# Nanobody variants against G5P

The target is the bacteriophage DNA-binding protein G5P.

Target sequence: MIKVEIKPSQAQFTTRSGVSRQGKPYSLNEQLCYVDLGNEYPVLVKITLDEGQPAYAPGLYTVHLSSFKVGQFGSLMIDRLRLVPAK

Starting nanobody, numbered sequentially along the chain: EVQLVESGGGVVQPGGSLRLSCAASGFTYDFPQMHWVRQAPGKGPEWVSSINGLFGGTLYADSVKGRFTISRDNSKNTLYLQMNSLRPEDTALYYCARTKSLSPPTEDPPPEFDYSSQGTLVTVSS

Every structure here is computed, and every effect on binding comes from a calculated interface score rather than an experiment.

## CDR3 along the target's strands

The first design carries Lys100Ile, early in the binder's long third loop, CDR3, and ranks about the same as the start. Both residues pack against target Leu44 and form a backbone hydrogen bond with target Lys46. That bond needs no particular side chain, which may explain why the charge is dispensable. The start remains the incumbent, the best design so far and the parent of the next.

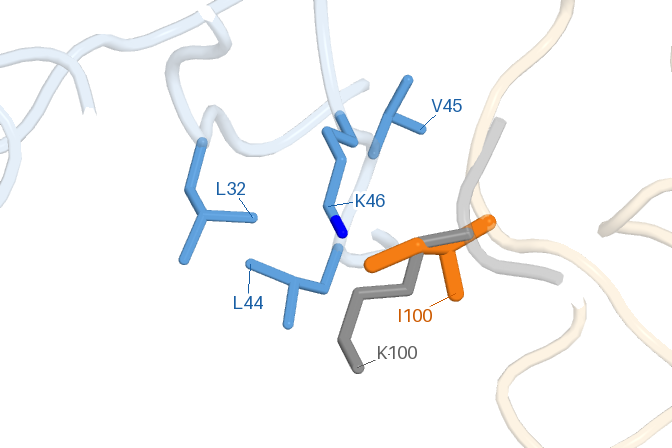
Lys100Ile, with the old side chain in gray, the new one in orange, and target Leu32, Leu44, Val45 and Lys46 in blue. In every panel, a dashed line is a polar contact in that particular model; the text goes by what most predictions agree on, which may be fewer bonds.

Lys100Phe+Pro109Ile is predicted to be damaging and is dropped. In the incumbent, binder Lys100 lies along target Leu44 and Val45, while Pro109 rests on target Tyr26 and Leu28. The variant cannot be placed reliably on the target, so there are no new contacts to interpret and neither mutation can be singled out.

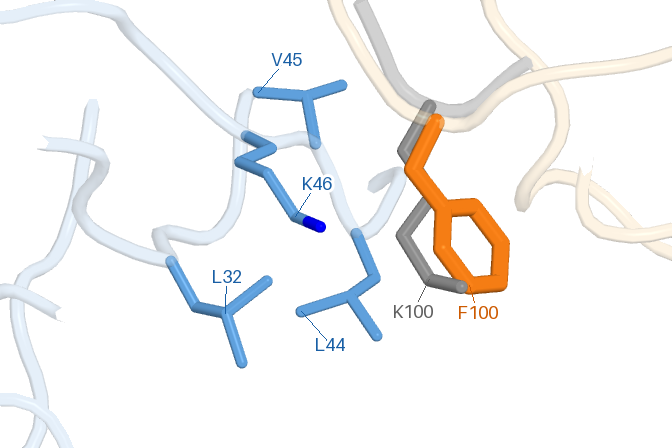
Lys100Phe beside target Leu32, Leu44, Val45 and Lys46.

Pro109Tyr alone is predicted to be tolerated, with no gain to displace the incumbent. Tyrosine keeps proline's packing against target Tyr26 and Leu28, suggesting that this surface has room for a larger ring. Elsewhere, binder Phe31 gains hydrophobic contacts while Lys100 loses its backbone bond to the target.

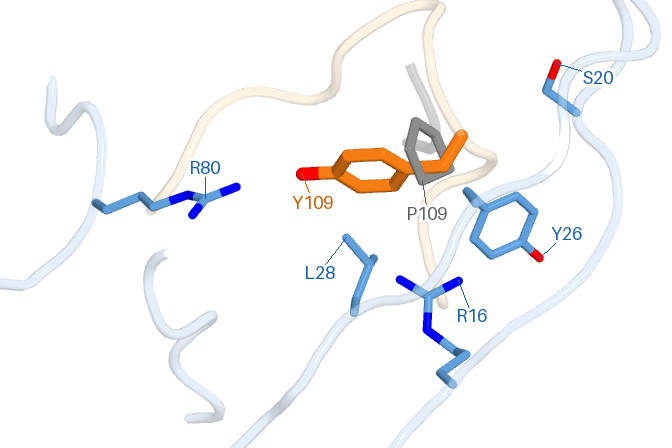
Pro109Tyr with target Arg16, Ser20, Tyr26, Leu28 and Arg80.

Leu102Trp+Asp108Glu ranks far worse. Binder Leu102 normally sits against target Val45 and Ile78, while Asp108 hydrogen-bonds to the target's Ser20, Arg21 and Gln22 and forms a salt bridge with that arginine. No trustworthy complex emerges for the variant. Tryptophan may be too bulky, or glutamate's extra carbon may misplace the carboxylate despite preserving its charge.

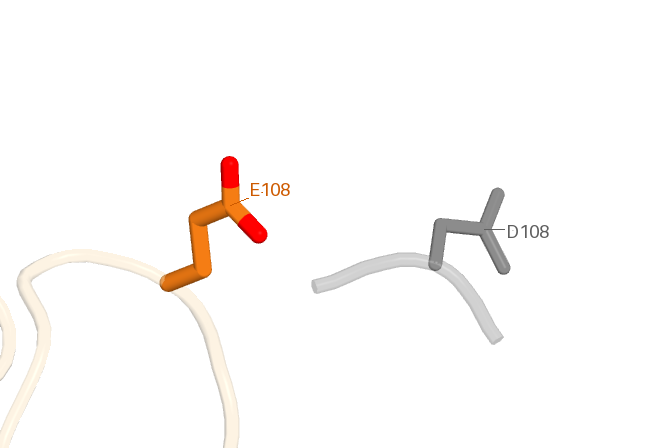
Asp108Glu, with the old binder laid onto the new pose and no target residue near enough to draw.

Ser103Thr+Thr106Asp+Glu112Asp is inferior by the score. The original residues all make polar contacts: binder Ser103 with the backbone of target Asp79, Thr106 through its own backbone with target Arg21, and Glu112 through a salt bridge with target Arg16. The variant's placement is too uncertain to show which of these, if any, suffers.

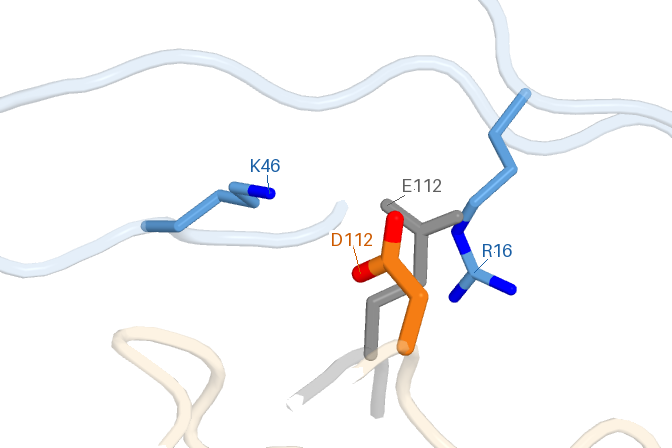
Glu112Asp near target Arg16 and Lys46.

With Leu102Asp+Pro104Gln, the design ranks far worse. Binder Leu102 and Pro104 cover target Val45, Ile78 and Met77 in the incumbent, and both replacements are polar. Burying a charge on such a surface costs hydration and offers little in return. That is a plausible cause, although there is no dependable pose to check it against.

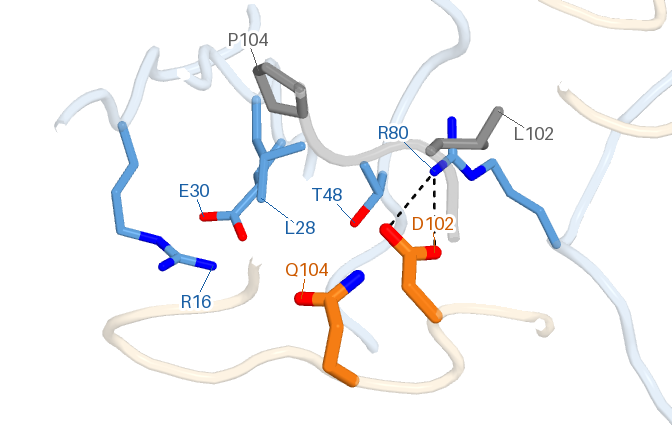
Leu102Asp+Pro104Gln, with the old binder laid onto the new pose, near target Arg16, Leu28, Glu30, Thr48 and Arg80.

## CDR1, CDR2 and the far end of CDR3

Pro32Phe+Pro104Leu+Pro110Trp is predicted to be severely damaging, so the start is still the incumbent. These binder prolines, the first in CDR1, touch target Val43, Met77 and Arg21, respectively. Replacing them adds bulk and removes backbone restraint at once. Either could disturb the loops, but the modelled complex is too uncertain to say.

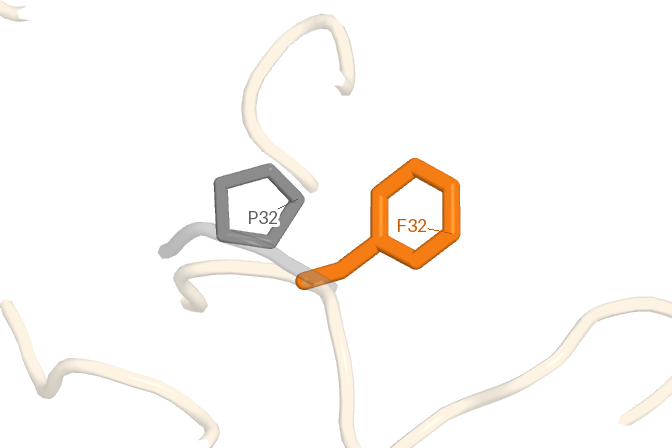
Pro32Phe, with the old binder overlaid on the new pose and no target residue within drawing distance.

Asn52Gln+Pro109Ile+Glu112Asp ranks slightly better and becomes the incumbent. In CDR2, Asn52 has no steady partner, whereas the longer glutamine reaches target Met77 and Ile78 and hydrogen-bonds to the latter's backbone. Binder Ile109 keeps target Tyr26 but loses Leu28. Binder Asp112 pairs with target Lys46 as well as Arg16, though it approaches the like-charged Glu30.

The gain cannot be assigned to one mutation. Still, Pro109Ile and Glu112Asp both appear in earlier, inferior designs, so a poor combination need not condemn each member.

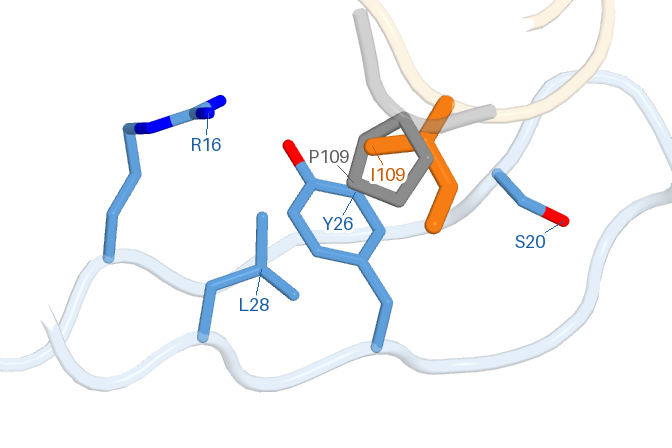
Pro109Ile among target Arg16, Ser20, Tyr26 and Leu28.

Leu59Thr, at the edge of CDR2, is slightly superior by the score and is carried forward. Leucine touches target Gln72 and Met77, while threonine keeps only Met77. Binder Lys100 also regains its packing on target Leu44. A smaller, more polar residue may suit this position, though the contacts do not clearly explain the gain.

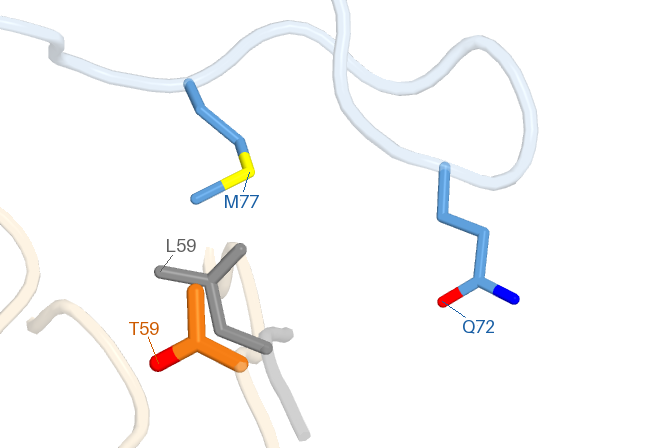
Leu59Thr beside target Gln72 and Met77.

Asp112Tyr leaves the ranking essentially unchanged, and aspartate stays. Tyrosine only grazes target Arg16 and Lys46, giving up the salt bridge to Lys46 but also removing the negative charge near target Glu30. These effects may offset each other, perhaps helped by new contacts between binder Tyr29 and target Asn39.

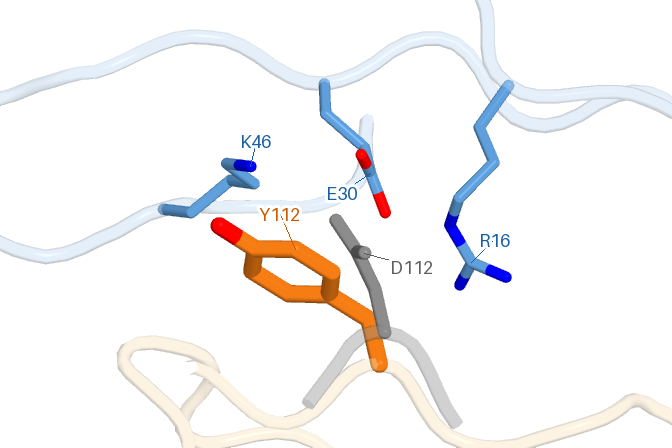
Asp112Tyr with target Arg16, Glu30 and Lys46.

Phe31Ile+Ile109Leu ranks about level with the incumbent and is not kept. In CDR1, Phe31 only brushes target Val43, and isoleucine finds no consistent partner, so little is lost. Binder Leu109 adds target Leu28 to the Tyr26 contact, but neighbouring Asp108 loses hydrogen bonds to target Ser20 and Arg21, possibly cancelling any benefit.

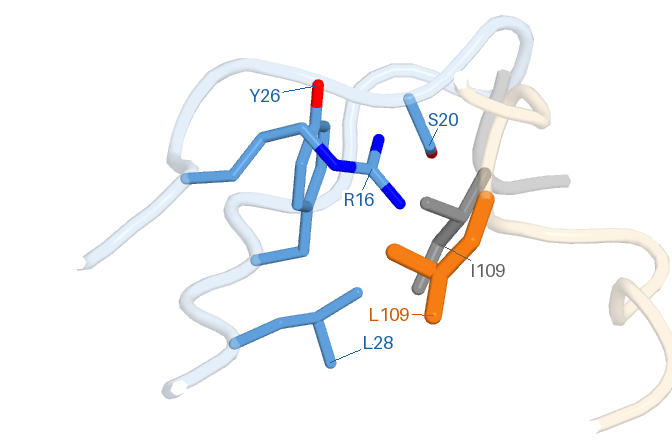
Ile109Leu near target Arg16, Ser20, Tyr26 and Leu28.

## Around the target's Val43–Thr48 strand

Gly57Lys+Lys100Arg is inferior by the score. Locally it looks attractive: binder Lys57 packs against target Met77, which glycine hardly reaches, and Arg100 keeps the bond to target Lys46 while adding one to the Leu44 backbone. However, binder Gln52 loses its hold on target Ile78, and Leu54 leaves target Leu37. Those CDR2 losses may outweigh the new contacts.

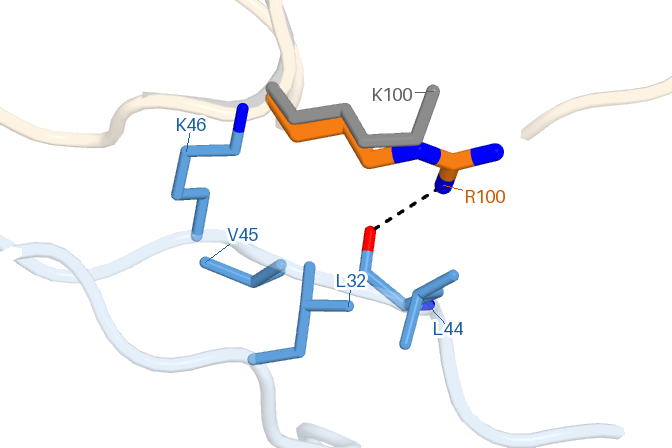
Lys100Arg alongside target Leu32, Leu44, Val45 and Lys46.

Ser103Thr+Pro110Leu is predicted to be advantageous, and both mutations enter the incumbent. Threonine trades serine's hydrogen bond to the target's Asp79 backbone for glancing contact with target Thr48, Asp79 and Arg80. Leucine retains proline's backbone bond to target Arg16 but loses its packing on Tyr26. These local changes do not explain the improvement. A new salt bridge from binder framework residue Glu46 to target Arg21 may contribute.

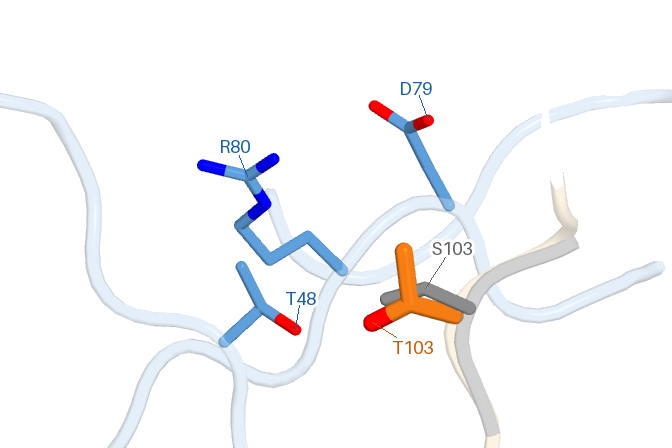
Ser103Thr with target Thr48, Asp79 and Arg80.

Phe31Leu+Thr59Leu is predicted to be tolerated but no better, so the incumbent stands. Binder Leu31 reaches target Val35, Val43 and Val45, where phenylalanine touches only Val43. Position 59 contacts target Met77 either way. Because Thr59Leu reverses an earlier slight gain, it could be masking a benefit from Leu31.

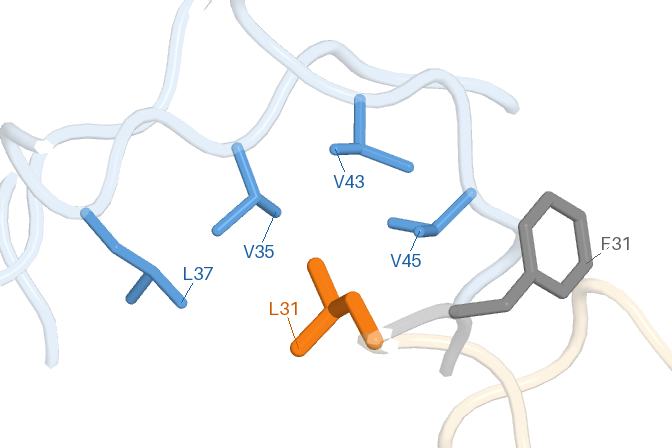
Phe31Leu among target Val35, Leu37, Val43 and Val45.

Phe31Leu+Lys100Ile ranks better and takes over as incumbent. Binder Leu31 extends the contact with target Val43 to Val35, Leu37 and Val45. Binder Ile100 preserves lysine's contacts with target Leu44 and the Lys46 backbone, and adds Val45. Nearby, binder Leu102 gains a backbone bond to target Lys46, and Thr103 hydrogen-bonds to target Thr48.

The two aliphatic side chains plausibly cover this hydrophobic surface together. Since Lys100Ile alone makes no appreciable difference in the starting design, the gain may come from Leu31, from the pairing, or from the changed background.

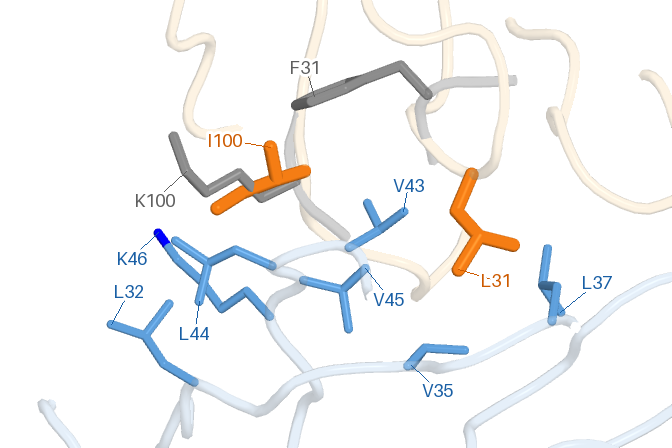
Phe31Leu+Lys100Ile with target residues including Val35, Leu37, Val43, Leu44, Val45 and Lys46.

## The target's Phe68 patch and Arg21 loop

Phe55Ile+Glu107Thr+Asp108Tyr is far inferior by the score. In the incumbent, CDR2's Phe55 lies on target Phe68, Leu76 and Met77, while binder Glu107 hardly meets target Arg21. Binder Asp108 hydrogen-bonds along target Ser20 to Gln22, a network that a bulky tyrosine would probably struggle to reproduce. With simultaneous mutations and no reliable pose, the cause remains open.

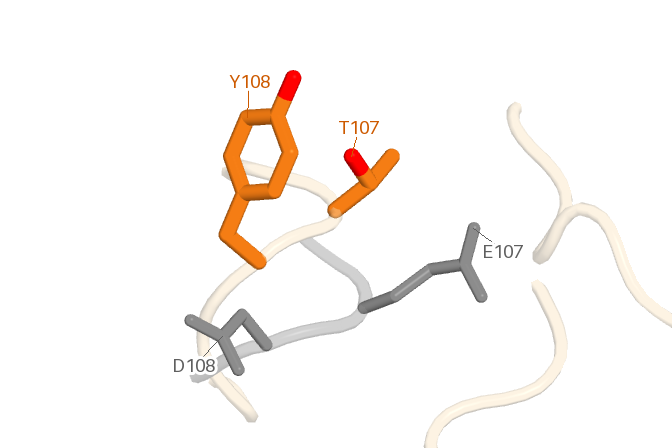
Glu107Thr+Asp108Tyr, with the old binder laid onto the new pose and no target residue close enough to show.

Leu31Phe+Phe55Leu is predicted to be damaging and is set aside. The restored Phe31 has no steady contact with the hydrophobic patch that leucine covers, and binder Leu102 and Glu46 lose their bonds to target Lys46 and Arg21, respectively. Binder Leu55, by contrast, keeps target Phe68, Leu76 and Met77 and adds Ile78. This points toward position 31, although the design does not isolate it.

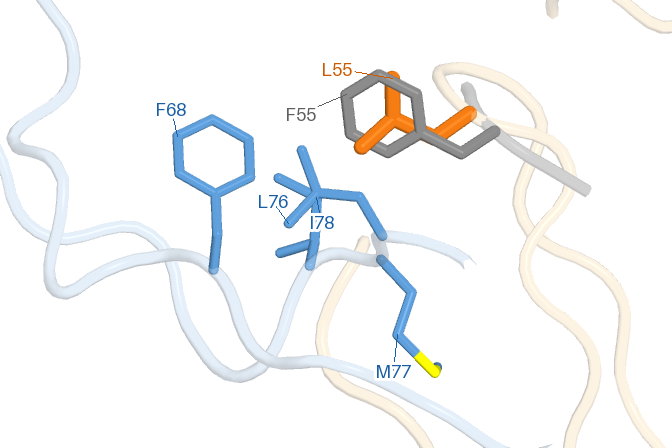
Phe55Leu beside target Phe68, Leu76, Met77 and Ile78.

## The whole interface

The best design overall ranks far better than the start and carries Phe31Leu+Asn52Gln+Leu59Thr+Lys100Ile+Ser103Thr+Pro109Ile+Pro110Leu+Glu112Asp. Its interface is predicted with confidence.

Final sequence: EVQLVESGGGVVQPGGSLRLSCAASGFTYDLPQMHWVRQAPGKGPEWVSSIQGLFGGTTYADSVKGRFTISRDNSKNTLYLQMNSLRPEDTALYYCARTISLTPPTEDILPDFDYSSQGTLVTVSS

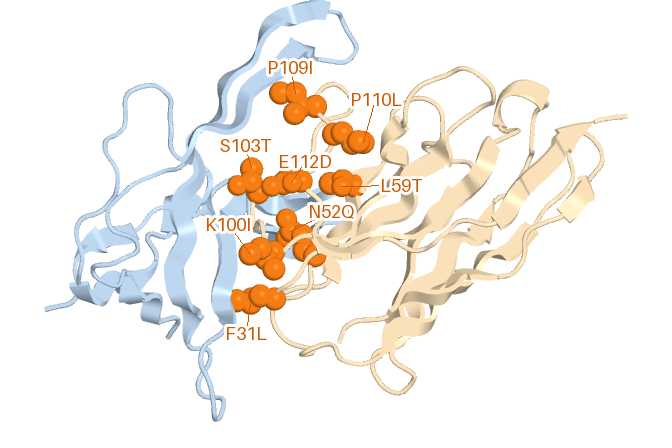
The final complex, with the target in pale blue, the binder in pale orange, and side chains that differ from the start as orange spheres.

The predictions favor aliphatic side chains on G5P's hydrophobic strands. Binder Leu31, Ile100 and Leu102 converge on target Val45, and the latter two also pair with the backbone of target Lys46. CDR2 covers the surface around target Phe68, Met77 and Ile78 with nonpolar Leu54 and Phe55, plus a glutamine at 52 long enough to reach the target backbone. Threonine is slightly preferred to leucine at binder position 59.

Among polar contacts, the favored design places Asp108 at target Ser20 to Gln22, Glu46 at target Arg21, and Thr103, which arrives together with Leu110, at target Thr48. Binder positions 109 and 112 look more permissive: the first accepts several side chains able to pack on target Tyr26, and the second need not be charged.

The predictions argue against charge or great bulk at binder position 102, against replacing Asp108, and against exchanging several loop prolines for large residues at once. Designs with phenylalanine or arginine at 100 also rank worse. Each of these cautions rests on combined mutations, so it marks a likely risk rather than an isolated cause.